# Fitting a Nanobody to the Phosphatase SixA

Our starting design was a nanobody of 116 residues, and how it sat on its target was an open question: the modelling could not place it with any confidence. That target was the phosphohistidine phosphatase SixA from Chlorobiaceae. Every structure here, like every rise or fall in binding, came from computation and was never checked by measurement.

Here is the target: MKTLYLVRHAKAGWKDPAQSDFDRSLTKQGRRQAEEMSERLRKKGITPERLISSPAHRALETAEIFADTLGIERREIVQKIEIYEGGIDALAVIVRSLADEDNTVMLFGHNPMISHFVQWLTAKPAEAMNTCGIAKIELDCDHWRDTAEGSGKLVWYKFPERE

And here is the starting nanobody: QVQLQESGGGLVQAGGSLRLSCAASGNTSSISFMGWYRQAPGKEREFVAGIAEEFTAYADSVKGRFTISRDNAKNTVYLQMNSLKPEDTAVYYCAASLRETYQSYWGQGTQVTVSS

Residues are numbered sequentially along each chain, with no antibody numbering scheme. A script chose the mutations, and each candidate was built on, and compared with, the best design so far, which I'll call the working design.

## Across the binding loops

The first candidate had arginine in place of the binder's Phe33, in CDR1, and leucine in place of Tyr102, in CDR3. Following these mutations, predicted binding to the target was reduced. Two aromatic rings had gone, but neither parent nor candidate had a dependable placement, so no contact could explain the decline. We kept the starting design.

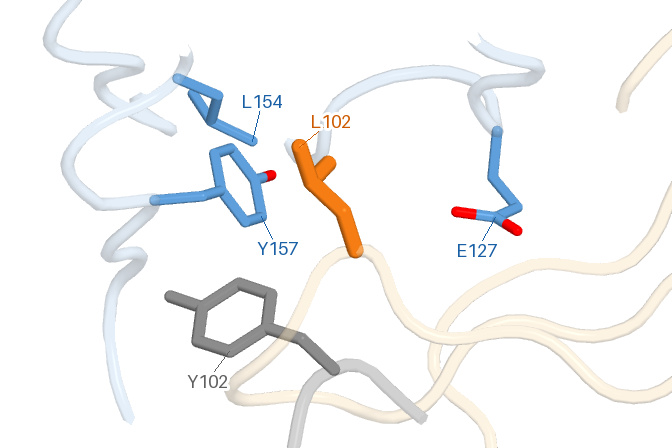
Leucine in place of the binder's Tyr102 near the target's Glu127, Leu154 and Tyr157, with the old binder laid onto the new pose and, as in all close-ups, the old side chain gray, the new one orange and target residues blue. In every panel, a dashed line is a polar contact in that particular model; the text follows the consensus of the predictions, so the two can differ.

The next candidate paired that same leucine in place of Tyr102 with isoleucine in place of Ala52, in CDR2. In the prediction, this combination seemed to diminish affinity. Again there was no reliable picture of the complex. The leucine was common to both candidates, but it never appeared alone, so we couldn't pin the loss on it. The starting design stayed.

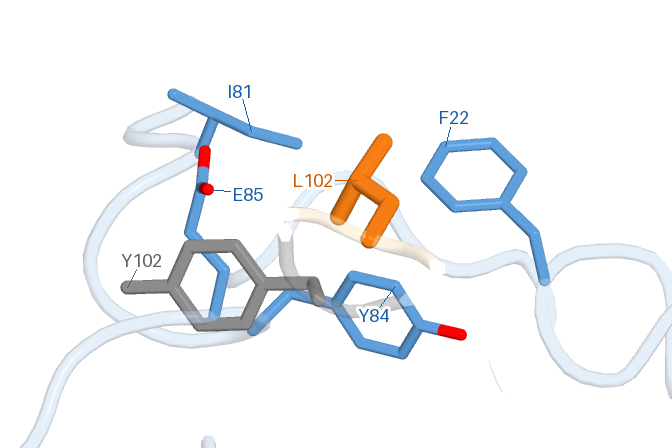
Leucine in place of the binder's Tyr102, with the old binder laid onto the new pose, near the target's Phe22, Ile81, Tyr84 and Glu85.

## Along CDR3

Then came arginine in place of the binder's Glu100. Probably, by the computation, this left the binder holding the target far more tightly. For the first time the nanobody settled into a credible position, with Arg100 forming a salt bridge to Glu101 in a target loop. That loop also carries Asp100 and Asp102, so a reasonable inference is that reversing the charge turned repulsion into attraction. This became the working design.

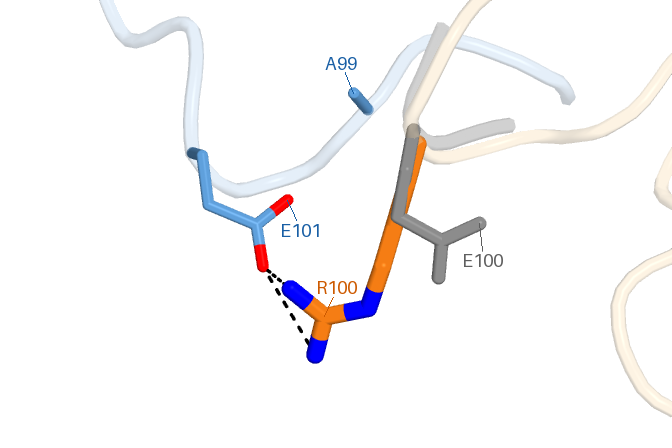
Arginine in place of the binder's Glu100, beside the target's Ala99 and Glu101.

When we put glycine in place of the binder's Ser97, computed affinity for the target fell sharply. The serine had been hydrogen-bonded to the target's Lys80; with glycine, the whole placement became uncertain. Glycine has no side chain to offer a lysine, and it also loosens a backbone, so either effect may have unsettled CDR3. The serine stayed.

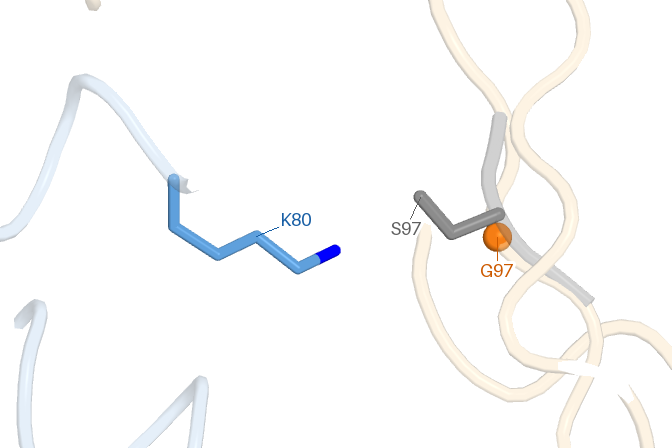
Glycine in place of the binder's Ser97, near the target's Lys80.

## The aromatic residues of CDR2 and CDR3

For glutamate in place of the binder's Tyr58, in CDR2, the predicted effect on binding was strongly unfavorable. Old and new side chains alike only grazed the target's Gly86, so the local contacts explained little. Farther off, the binder's Glu53 lost its salt bridge to the target's Arg96. Perhaps extra negative charge near the target's Glu85 and Asp89 shifted the loop, but that is conjecture. We retained the tyrosine.

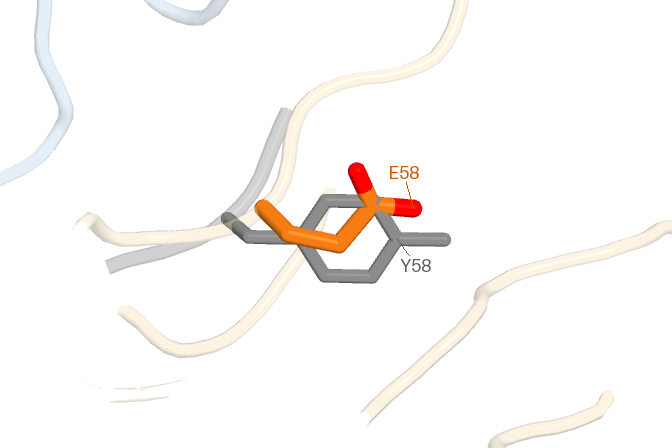
Glutamate in place of the binder's Tyr58, with no target residue close enough to be drawn.

Another CDR2 candidate carried glutamine in place of Phe55 and valine in place of Ala57. Following this pair, modelled binding was greatly reduced. Phe55 had rested against the target's Arg96 and Trp120, and Ala57 against its Asp89 and Ala90; afterwards there was no trustworthy arrangement. Glutamine gave up a flat hydrophobic face, and a branched valine may have crowded a spot that suited a methyl group. We couldn't separate the two, and neither was kept.

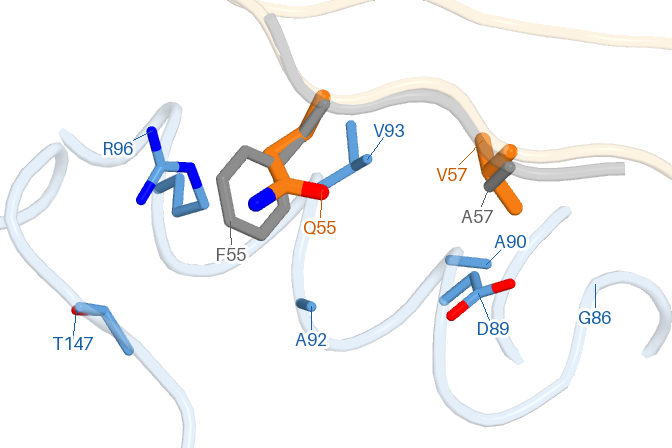
Glutamine in place of the binder's Phe55 and valine in place of Ala57, near target residues including Asp89, Ala90, Val93 and Arg96.

Back in CDR3, valine in place of Tyr102 seemed to diminish predicted affinity severely. Consider what that tyrosine had been doing. It lay against the target's Arg50, Val78, Leu98 and Ala99, and it hydrogen-bonded to Asp102 and to the backbone of Ala99. Valine is hydrophobic too, but it lacks both the reach and the hydroxyl, which is probably why the model could no longer seat the binder securely. Tyr102 remained.

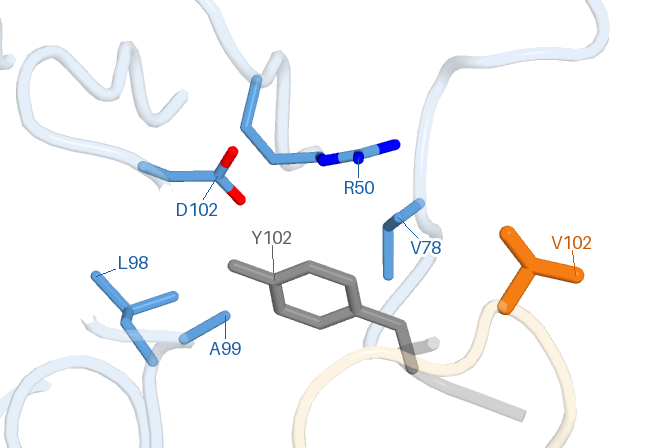
Valine in place of the binder's Tyr102, with the variant laid onto the earlier design's pose, among the target's Arg50, Val78, Leu98, Ala99 and Asp102.

## The charged side chains

According to the model, serine in place of the binder's Glu53, in CDR2, probably left it binding the target much less tightly. The glutamate had formed a salt bridge with the target's Arg96 and leaned on Arg145. The short, neutral serine hardly reached either, and the binder's neighboring Glu54 lost its own bridge to Arg96. This basic patch appeared to need length and negative charge, and the working design kept Glu53.

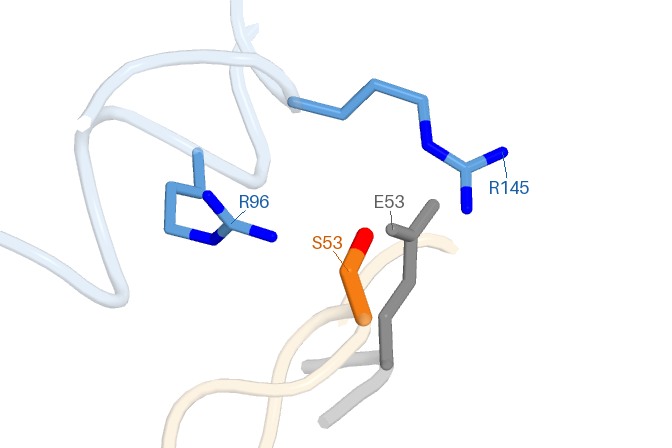
Serine in place of the binder's Glu53, near the target's Arg96 and Arg145.

When we put asparagine in place of the binder's Glu54, expected affinity dropped steeply. The glutamate had been paired with the target's Arg96, and with asparagine the complex had no well-defined geometry. An amide can still hydrogen-bond, but this one was shorter and uncharged, which suggests that polarity alone wasn't enough beside those arginines. Glu54 stayed too.

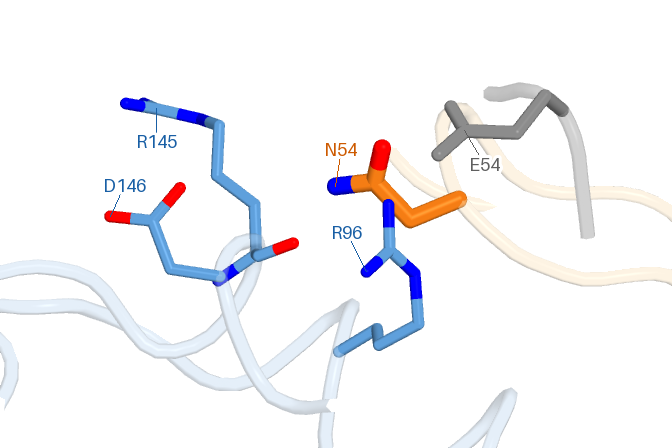
Asparagine in place of the binder's Glu54, with the variant laid onto the earlier design's pose, near the target's Arg96, Arg145 and Asp146.

Methionine in place of the binder's Arg100, in CDR3, was computed to be highly unfavorable. The salt bridge to the target's Glu101 went, and so did any confidence in the placement. Methionine is long and flexible like arginine, but neutral. If removing the original glutamate had been all that mattered, it should have served, so the positive charge itself seemed to count. We held on to the arginine.

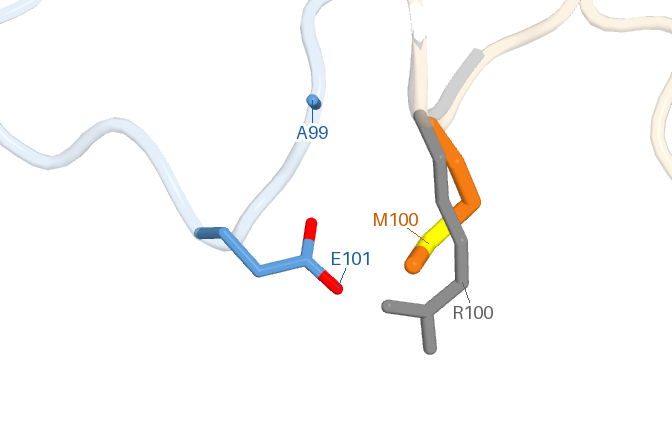
Methionine in place of the binder's Arg100, beside the target's Ala99 and Glu101.

## Around the target's Arg96 and Ser97

Following a mutation to aspartate in place of the binder's Phe55, predicted binding was much weaker. The ring's packing on the target's Arg96 and Trp120 was gone, and no convincing arrangement replaced it. You might expect an acid to suit a nearby arginine, but this position apparently needed a broad, nonpolar surface. That reading also fitted the earlier candidate with glutamine here. Phe55 was retained.

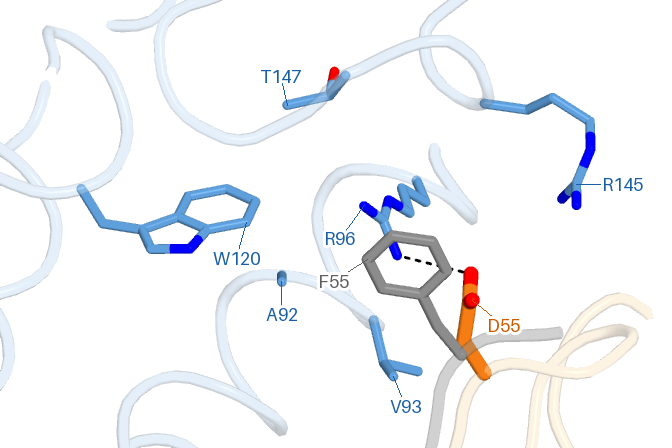
Aspartate in place of the binder's Phe55, near target residues including Val93, Arg96, Trp120 and Arg145.

Tyrosine in place of the binder's Ala52 seemed, in the model, to enhance affinity greatly. The alanine had only brushed the target's Val93 and Ser97, whereas the tyrosine packed against its Arg96 and Ser97, presumably filling an underused space. The neighbors rearranged as well. The binder's Ser32 came off the target's Ser97, its Glu53 and Glu54 gave up their bridges to Arg96, and Glu54 paired with the target's Arg145 instead. So particular salt bridges could be traded away within an overall gain.

Isoleucine had also added bulk here, but alongside another mutation and in a binder with no settled position, so it was no fair comparison. Tyr52 joined Arg100 in the working design.

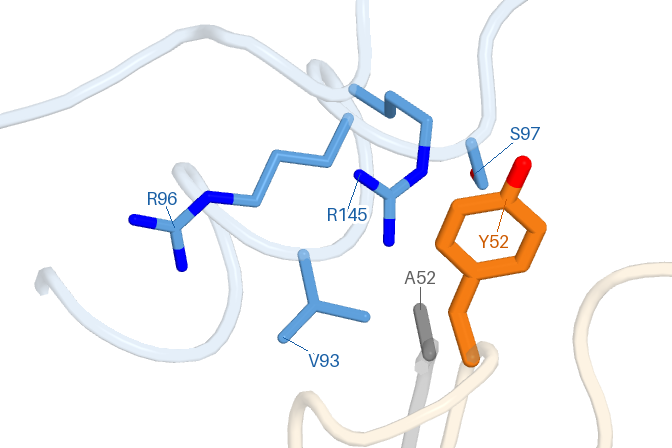
Tyrosine in place of the binder's Ala52, near the target's Val93, Arg96, Ser97 and Arg145.

Phenylalanine in place of the binder's Arg99, in CDR3, probably left it binding far less tightly, as the prediction had it. The arginine had made only glancing contact with the target's Ala99, and the phenylalanine did no more with the target's Ser97. Those contacts didn't account for so large a loss, though a positive charge near the target's acidic loop may have helped at a distance. Arg99 stayed.

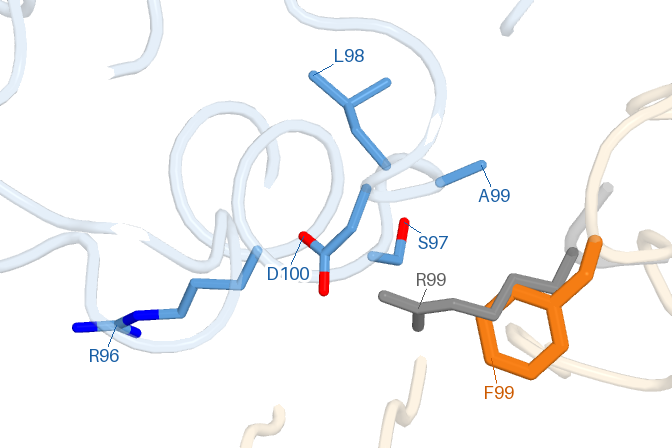
Phenylalanine in place of the binder's Arg99, alongside the target's stretch from Arg96 to Asp100.

## Around the target's Lys80 and Glu82

When we put tyrosine in place of the binder's Phe33 and glutamate in place of its Ser97, computed affinity rose. Phe33 had packed on the target's Glu82 and Val93; the tyrosine kept the contact with Val93 and hydrogen-bonded to Glu82. At position 97, the hydrogen bond to the target's Lys80 became a salt bridge. Each mutation gave a charged target residue a plausibly better partner, but they arrived together, so neither could claim the credit. Both entered the working design.

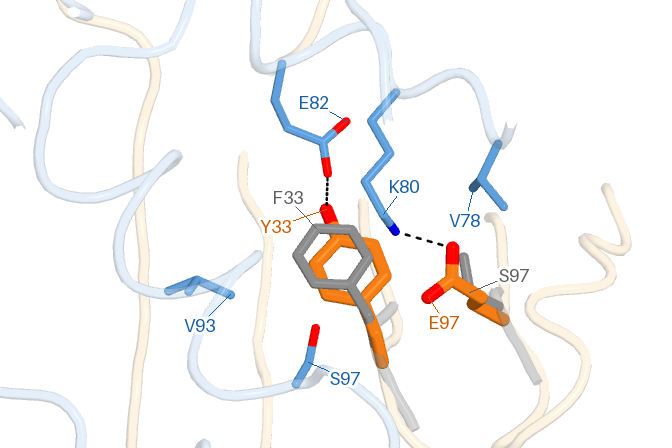
Tyrosine in place of the binder's Phe33 and glutamate in place of its Ser97, near target residues including Lys80, Glu82 and Val93.

For leucine in place of the binder's Glu97, the modelled effect was decidedly unfavorable, and by a wide margin. The salt bridge to the target's Lys80 gave way to faint contact with Val78 and Lys80. Elsewhere, the binder's Tyr33 and Tyr37 gained packing on the target's Glu82, and its Phe47 gained a backbone hydrogen bond to Glu85, but these evidently didn't compensate. Taken with serine and glycine, this suggested that position 97 needed a polar partner for the lysine. We kept the glutamate.

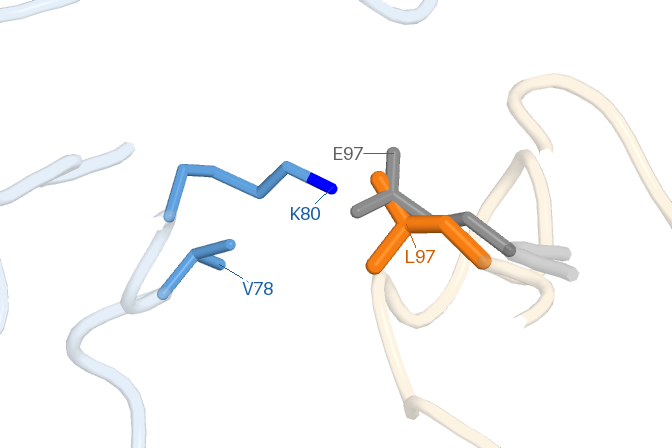
Leucine in place of the binder's Glu97, near the target's Val78 and Lys80.

## The interface as a whole

The best design overall carried tyrosine in place of Phe33, tyrosine in place of Ala52, glutamate in place of Ser97 and arginine in place of Glu100. It was predicted to bind far better than the start, with a confidently modelled interface.

Here is its sequence: QVQLQESGGGLVQAGGSLRLSCAASGNTSSISYMGWYRQAPGKEREFVAGIYEEFTAYADSVKGRFTISRDNAKNTVYLQMNSLKPEDTAVYYCAAELRRTYQSYWGQGTQVTVSS

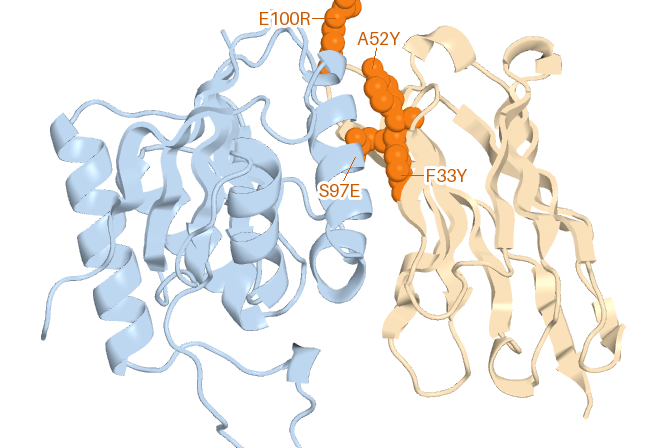
The whole final complex, with the target pale blue, the binder pale orange and the side chains that differ from the start as orange spheres.

So what did this target want from a binder? The predictions favored charges matched patch by patch: arginine at binder position 100 for the target's Glu101, glutamates at 53 and 54, which both ended up bridging to its Arg145, and a polar residue at 97 for its Lys80. Glutamate at 97 did best, in company with a tyrosine at 33 that hydrogen-bonded to the target's Glu82.

They also favored aromatic rings, with the binder's Tyr52 and Phe55 against the target's Arg96, and Tyr102 both packing and hydrogen-bonding around the target's Leu98, Ala99 and Asp102. The binder's small Ala57 lay against the target's Asp89, Ala90 and Val93.

The framework took part too, though no mutation tested it. The binder's Tyr37 and Phe47 met the target's Glu82, Tyr37 and Arg45 packed on Ile81, and Lys63 formed a salt bridge with Asp89. The binder's Glu44 and Glu46 sat near like charges, the target's Asp23 and Glu85, at an unknown cost.

The predictions argued against neutralizing the binder's charges at 53, 54 and 100, putting glycine or leucine at 97, or replacing the rings at 55 and 102 with smaller side chains. They also favored keeping Tyr58 and Arg99, whose side chains seemed to touch very little, yet whose replacement cost a great deal of predicted affinity.